# Design review: a nanobody against RuvC

The target is the bacterial crossover junction endodeoxyribonuclease RuvC, which cleaves Holliday junctions during DNA recombination. The site combines a strand with accessible backbone groups, a helix bearing glutamates, and loops with both polar and hydrophobic side chains.

Target sequence: MTMFRRFMLILIYLMKSWSRPLNPMRILGIDPGLRVCGYGLIENSSGVLKVLEAGVITTNPKQTLQQRLDEIYRSLAELITESKPDVMILEKLYAHHRHPATAFLLGHARGVICLLCAQYKLGLVEYLPTRIKKAIVGNGHAGKLQIKNMIERLLNIKGGNYLFDVTDALALAVAHAYIAALDKRKR

Starting nanobody (VHH, 124 residues): EVQLLESGGGEVQPGGSLRLSCAASGFTFSSYWMSWYRQAPGKQREWVSYIRPDGKTEYAESVKGRFTISRDNAKNTLYLQMSSLRAEDTAVYYCAKHSFRGGRILFGPGSVVWGQGTLVTVKP

Numbering is sequential along each chain and follows no antibody scheme. Every structure here, and every gain, loss or tie in binding, is computed rather than measured. Each step mutates the incumbent, the best design so far, and only an improvement is carried forward.

## CDR3 and the target's glutamates

Step 1 makes R101F in the binder's CDR3, replacing an arginine that forms a salt bridge with target E53. One would expect this variant to bind more weakly than the incumbent. The phenylalanine only grazes target E78, and a neutral ring is probably a poor substitute for a positive charge beside this acidic surface.

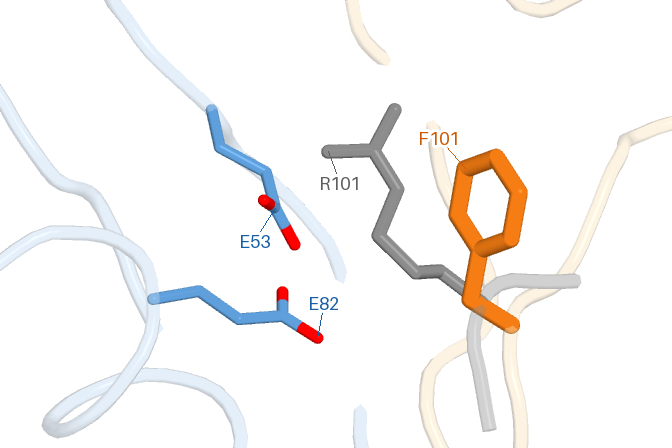
R101F, with the old side chain in gray, the new one in orange, and target E53 and E82 in blue. Dashes in these pictures mark polar contacts in a single prediction; some don't hold up in repeat predictions, and the text doesn't count them.

Step 2, R101G, removes the side chain that pairs with target E53 altogether. The binder bearing it is predicted to engage RuvC far less tightly than the incumbent does. It has no reliable placement on the target, perhaps because glycine adds loop flexibility to the loss of charge.

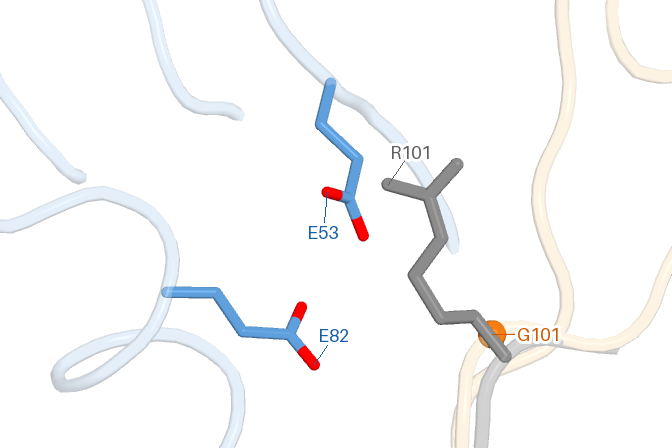
R101G beside target E53 and E82.

Step 3 is R104F. Binder R104 rests against target Y39 and L79 and forms salt bridges with E53, E78 and E82. Next to the incumbent, the variant is modelled to bind much worse. Its bound geometry is uncertain, but a ring that offers only packing is unlikely to replace those charge pairs.

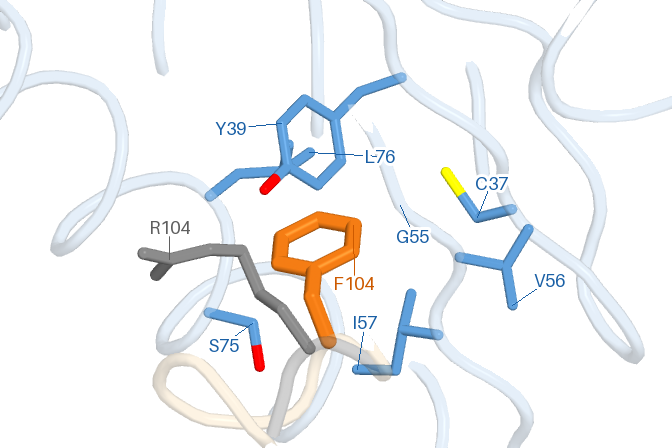
R104F with target residues including Y39, I57 and S75.

Step 4 alters the same salt-bridging arginine by R104H. The binder's predicted grip is thereby greatly loosened, and no dependable complex emerges. Histidine is shorter and mostly uncharged at neutral pH, which suggests that polarity alone is insufficient here.

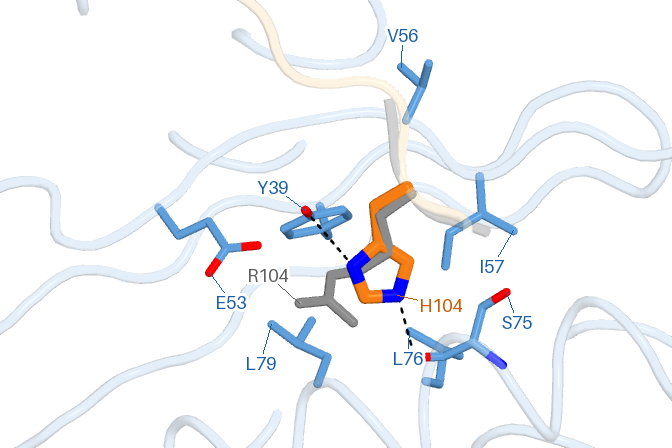
R104H with target residues including Y39, E53 and L79.

Step 5 combines Y50F, G103Q and R104I. Binder Y50 lies against target L163, G103 skims target V56 to T58, S75 and E78, and R104 pairs with the glutamates. The computed effect on binding, judged against the incumbent, is a large reduction. The new contacts cannot be assigned. Losing R104 is a plausible cause, though the mutations are not separated here.

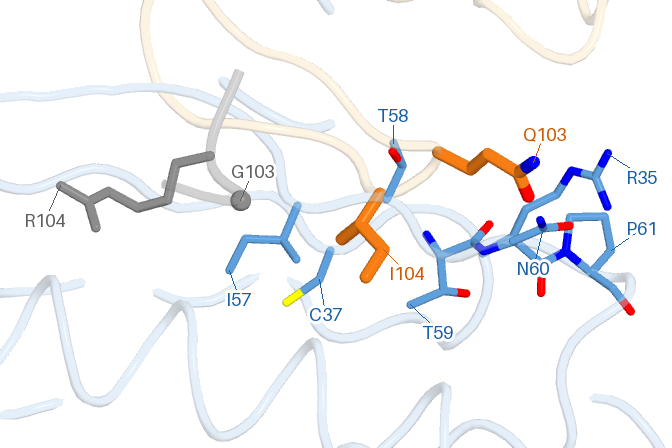
R104I and G103Q, with the variant laid onto the earlier design's pose, near target R35, I57 and T58.

## CDR1 and CDR2 alongside CDR3

Step 6 makes W33L in CDR1, where the tryptophan touches target V56 and T58. One would expect this variant to bind about as tightly as the incumbent. Leucine holds no steady contact with the target, so the tryptophan's packing appears to add little. The incumbent keeps W33.

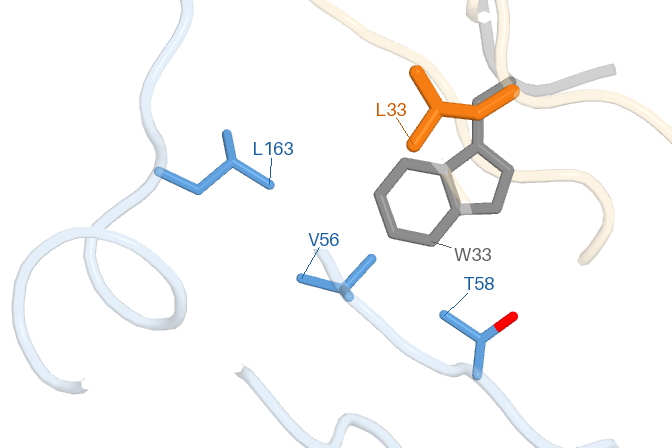
W33L near target V56, T58 and L163.

Step 7 combines K56V, R101N and R104E. Binder K56 lies against the like-charged target R35, while both arginines pair with target glutamates. The binder bearing these mutations is predicted to engage RuvC far less tightly than the incumbent. Its position is unresolved. An acid at 104 would plausibly be repelled by the glutamates, but no single mutation can be blamed.

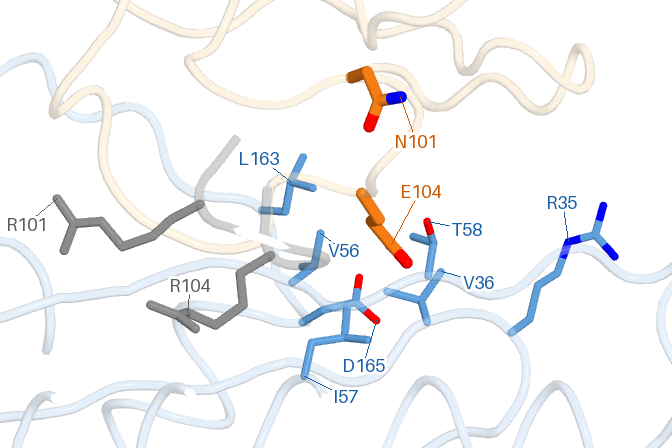
R104E and R101N, with the variant laid onto the earlier design's pose, near target R35, V56 and L163.

Step 8 takes Y50F alone, removing the hydroxyl from the CDR2 ring that touches target L163. Next to the incumbent, the variant is modelled to bind about equally well. F50 has no persistent target contact, suggesting that this packing is dispensable and that Y50F alone does not account for step 5.

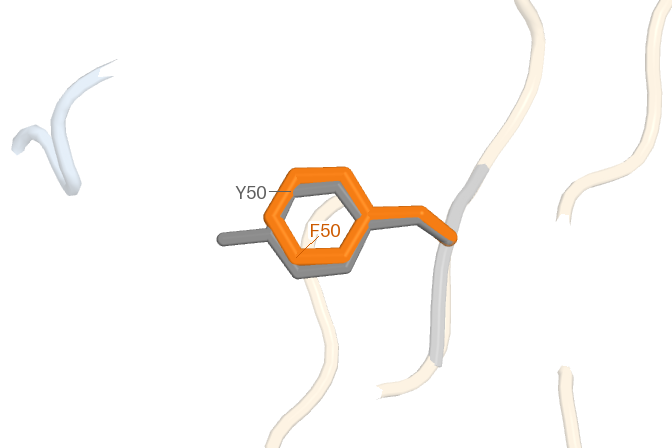
Y50F, with the old binder laid onto the new pose.

## CDR3 along the target strand

Step 9 alters the binder by L106V, shortening a side chain that leans on target E53. Its predicted grip is thereby loosened. No trustworthy pose shows why, but valine's shorter reach and branching near the backbone may fit poorly between binder I105 and F107, which both hydrogen bond to the target strand.

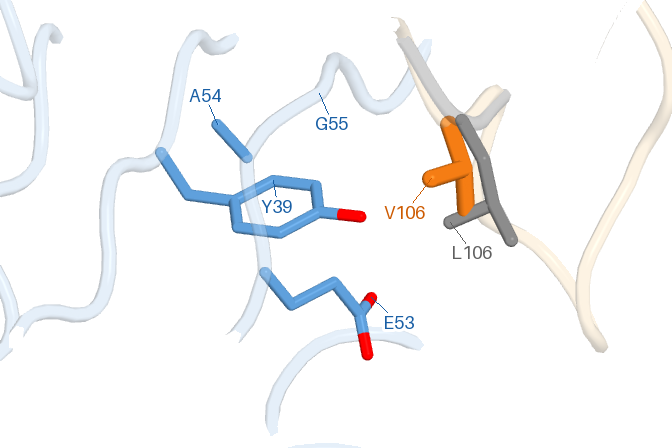
L106V beside target Y39, E53, A54 and G55.

Step 10, R104W, replaces the arginine that contacts target Y39, L79 and the glutamates. The computed effect on binding is a reduction from the incumbent, and the bound arrangement is unclear. Lost charge is again the likely reason, although the contacts do not explain why tryptophan costs less than phenylalanine or histidine.

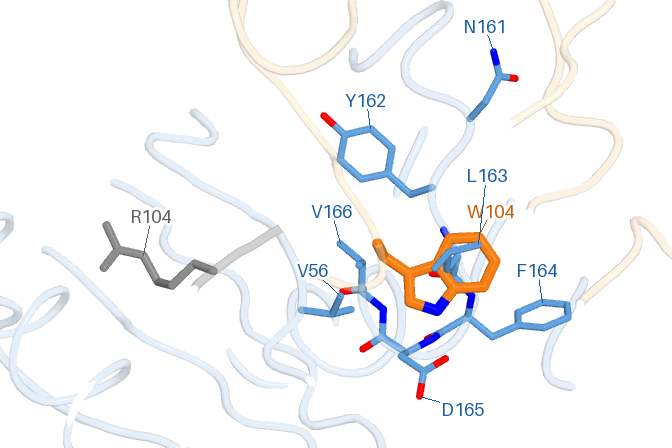
R104W, with the variant laid onto the earlier design's pose, near target V56 and N161 to V166.

Step 11 is F107L. Binder F107 makes a backbone hydrogen bond with target A54 and nestles against V56, Y162, L163 and V166. One would expect the variant to bind about as tightly as the incumbent. Leucine keeps the bond and most of the packing, trading target L163 for G55, while binder G108 gains a backbone bond to target A54. A hydrophobic side chain seems sufficient without aromaticity, but the tie leaves F107 in place.

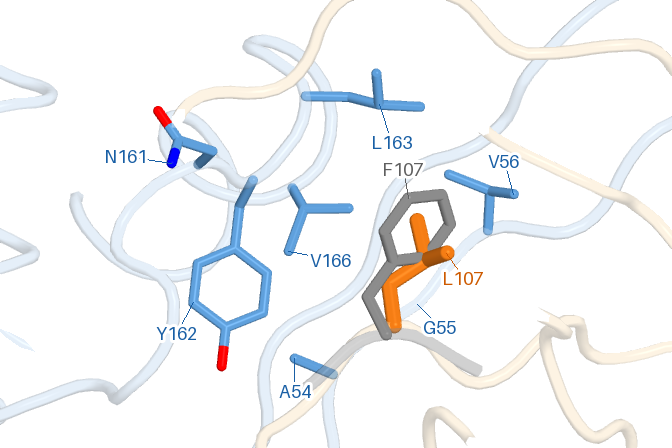
F107L among target residues including A54, V56, Y162 and V166.

Step 12 makes P109Y, replacing a proline that only brushes target Y162. The binder bearing it is predicted to engage RuvC about as tightly as the incumbent does. Tyrosine makes only glancing contact with target K158 to G160, and binder F107 loses its contact with target V166. The ring apparently finds little to bury itself against.

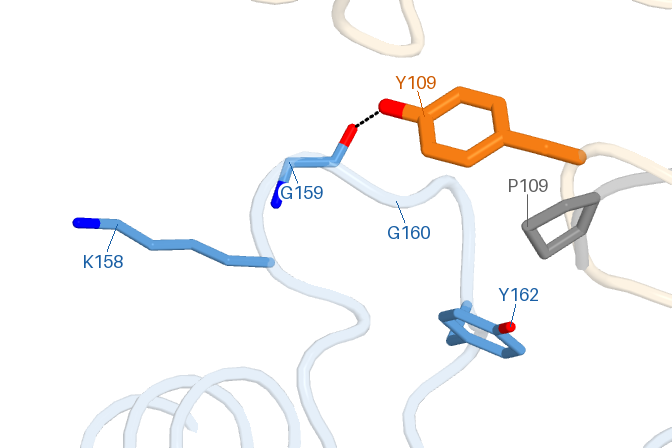
P109Y near target K158, G159, G160 and Y162.

Step 13, G103Y, adds a large side chain where glycine lightly meets target V56 to T58, S75 and E78. Next to the incumbent, the variant is modelled to bind worse. It cannot be placed with confidence. There may be too little room between strand and helix, or the loop may need glycine's backbone freedom.

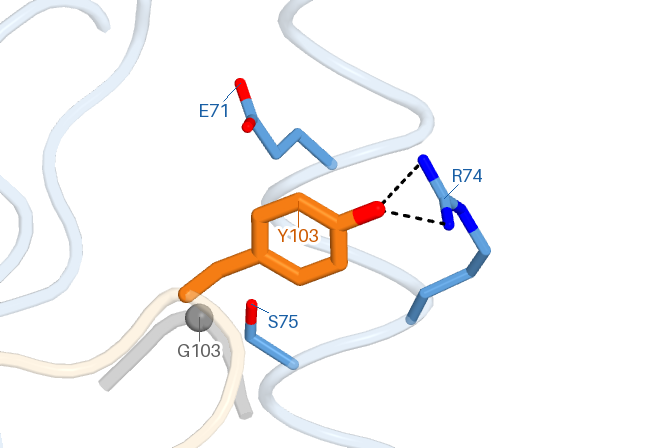
G103Y beside target E71, R74 and S75.

Step 14 alters the binder by R52H, I105Y and G108N. Binder R52 touches target T58 near the like-charged R35, I105 contacts target V56 through side chain and backbone, and G108 scarcely reaches target Y162. The predicted grip is thereby tightened, and this variant becomes the incumbent.

H52 retains the packing against target T58 and adds a hydrogen bond to it. Y105 keeps only the backbone bond to target V56, while N108 rests on target E53 and hydrogen bonds to the A54 backbone. Binder R104 loses its bridge to target E78, and binder F107 its contact with target V166. Extended strand pairing could explain the gain, but this step isolates no mutation.

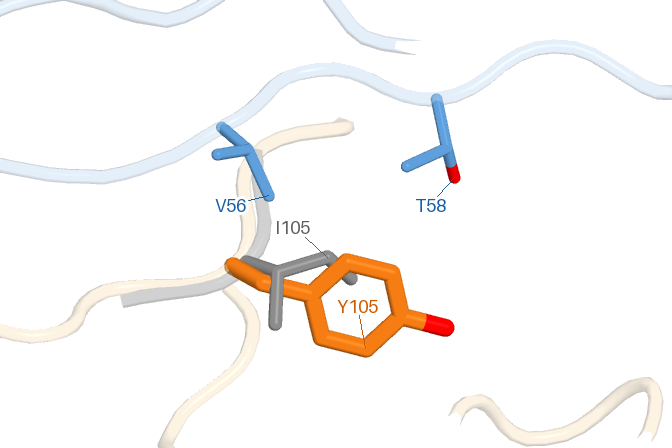
I105Y beside target V56 and T58.

## CDR2 and the target loops

Step 15, H52R, restores arginine where histidine touches and hydrogen bonds to target T58. The computed effect on binding, judged against the incumbent, is an improvement, so the new incumbent carries only I105Y and G108N. R52 again sits near target R35, binder Y37 gains contact with target G160, and binder N108 loses its packing against target E53. These contacts do not readily explain the gain. The result does point to the remaining pair, rather than histidine, as the source of the benefit in step 14.

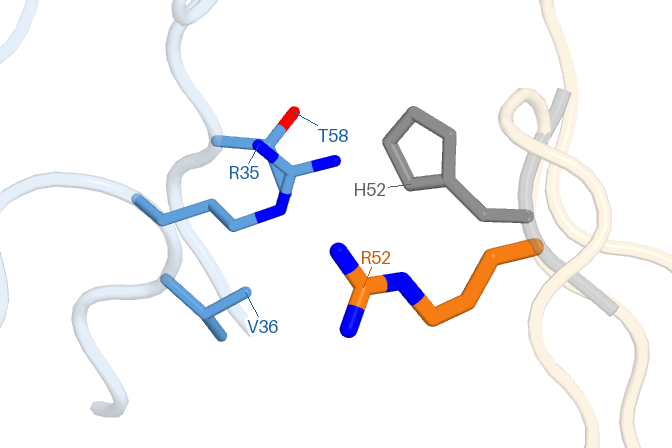
H52R near target R35, V36 and T58.

Step 16 takes K56V alone, removing a positive charge close to target R35. One would expect this variant to bind more tightly than the incumbent, which it replaces. The valine settles against target N60 and the pose shifts. Binder W47 gains a backbone hydrogen bond to target N161, binder Y50 meets target V56, and binder R52 bonds to the backbone of target T58. Binder W33 lets go of target V56 and L163, and binder Y37 of target G160. Relief of charge repulsion probably helps, along with the new seating.

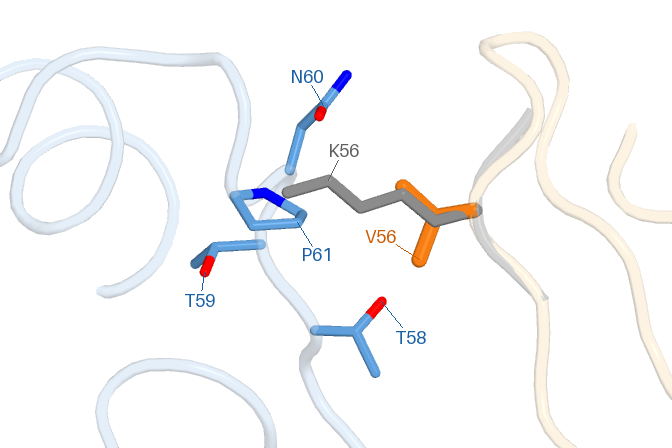
K56V, with the old binder laid onto the new pose, near target T58 to P61.

Step 17 combines Y50I, D54Y and E58W. Binder Y50 touches target V56, D54 hydrogen bonds to target N60, and E58 forms a salt bridge with target R35 while touching L163. The binder bearing these mutations is predicted to engage RuvC far less tightly than the incumbent.

I50 only grazes target N161 and L163, Y54 barely reaches target N60, and W58 keeps the L163 contact without the bridge. Binder W47 and R52 lose the hydrogen bonds gained in step 16, and W47 also leaves target L163. Binder W33 regains its packing and R101 its bridge to target E53. Trading matched polar groups for bulk probably contributes to the loss, though the individual effects are unknown.

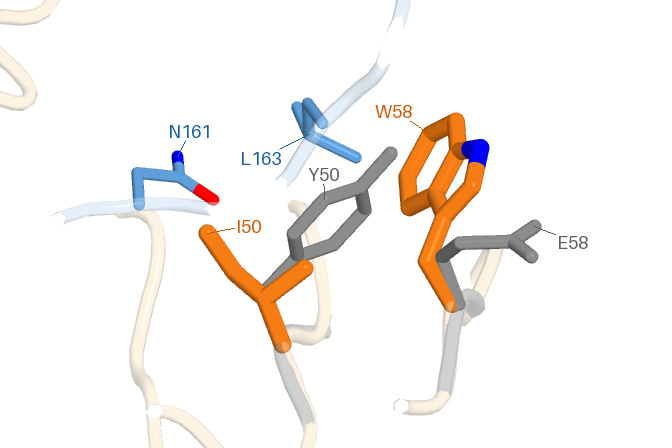
E58W and Y50I, with the old binder laid onto the new pose, near target N161 and L163.

## The whole interface

The best design overall comes from step 16 and carries K56V, I105Y and G108N. It is predicted to bind far better than the start, with a confidently modelled interface.

Final sequence: EVQLLESGGGEVQPGGSLRLSCAASGFTFSSYWMSWYRQAPGKQREWVSYIRPDGVTEYAESVKGRFTISRDNAKNTLYLQMSSLRAEDTAVYYCAKHSFRGGRYLFNPGSVVWGQGTLVTVKP

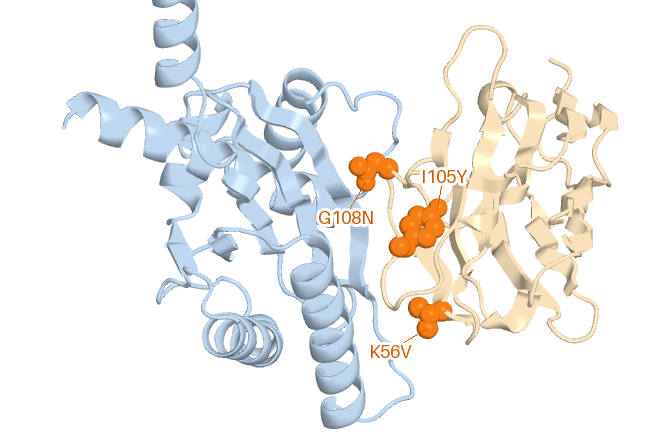
The final complex, with the target in pale blue, the binder in pale orange, and the side chains that differ from the start as orange spheres.

The predictions favor a CDR3 that pairs with the target strand. In the final model, binder Y105 bonds to the backbone of target V56, F107 to that of A54, and N108 to those of L52 and A54. Y105 and N108 are supported only as a pair. Binder position 107 suits a hydrophobic side chain, phenylalanine or leucine, against target V56, Y162 and V166, while 106 prefers leucine to valine.

They also favor a long, positive side chain at binder 104, where arginine reaches target Y39, L79, E53, E78 and E82 in the final model. Every replacement tried lowers predicted binding. Arginine is likewise preferred at binder 101 in the starting design, although its bridge is absent from the final interface.

In CDR2, the favored arrangement is a small neutral valine at 56, arginine at 52 facing target T58 and E71, and acids at 54 and 58 facing target N60 and R35, respectively. The single mutations tried at binder 33, 50 and 109 make little predicted difference. The changes to avoid are removing the charges at binder 101 and 104, adding bulk at 103, returning lysine to 56, and replacing 50, 54 and 58 together with more hydrophobic side chains.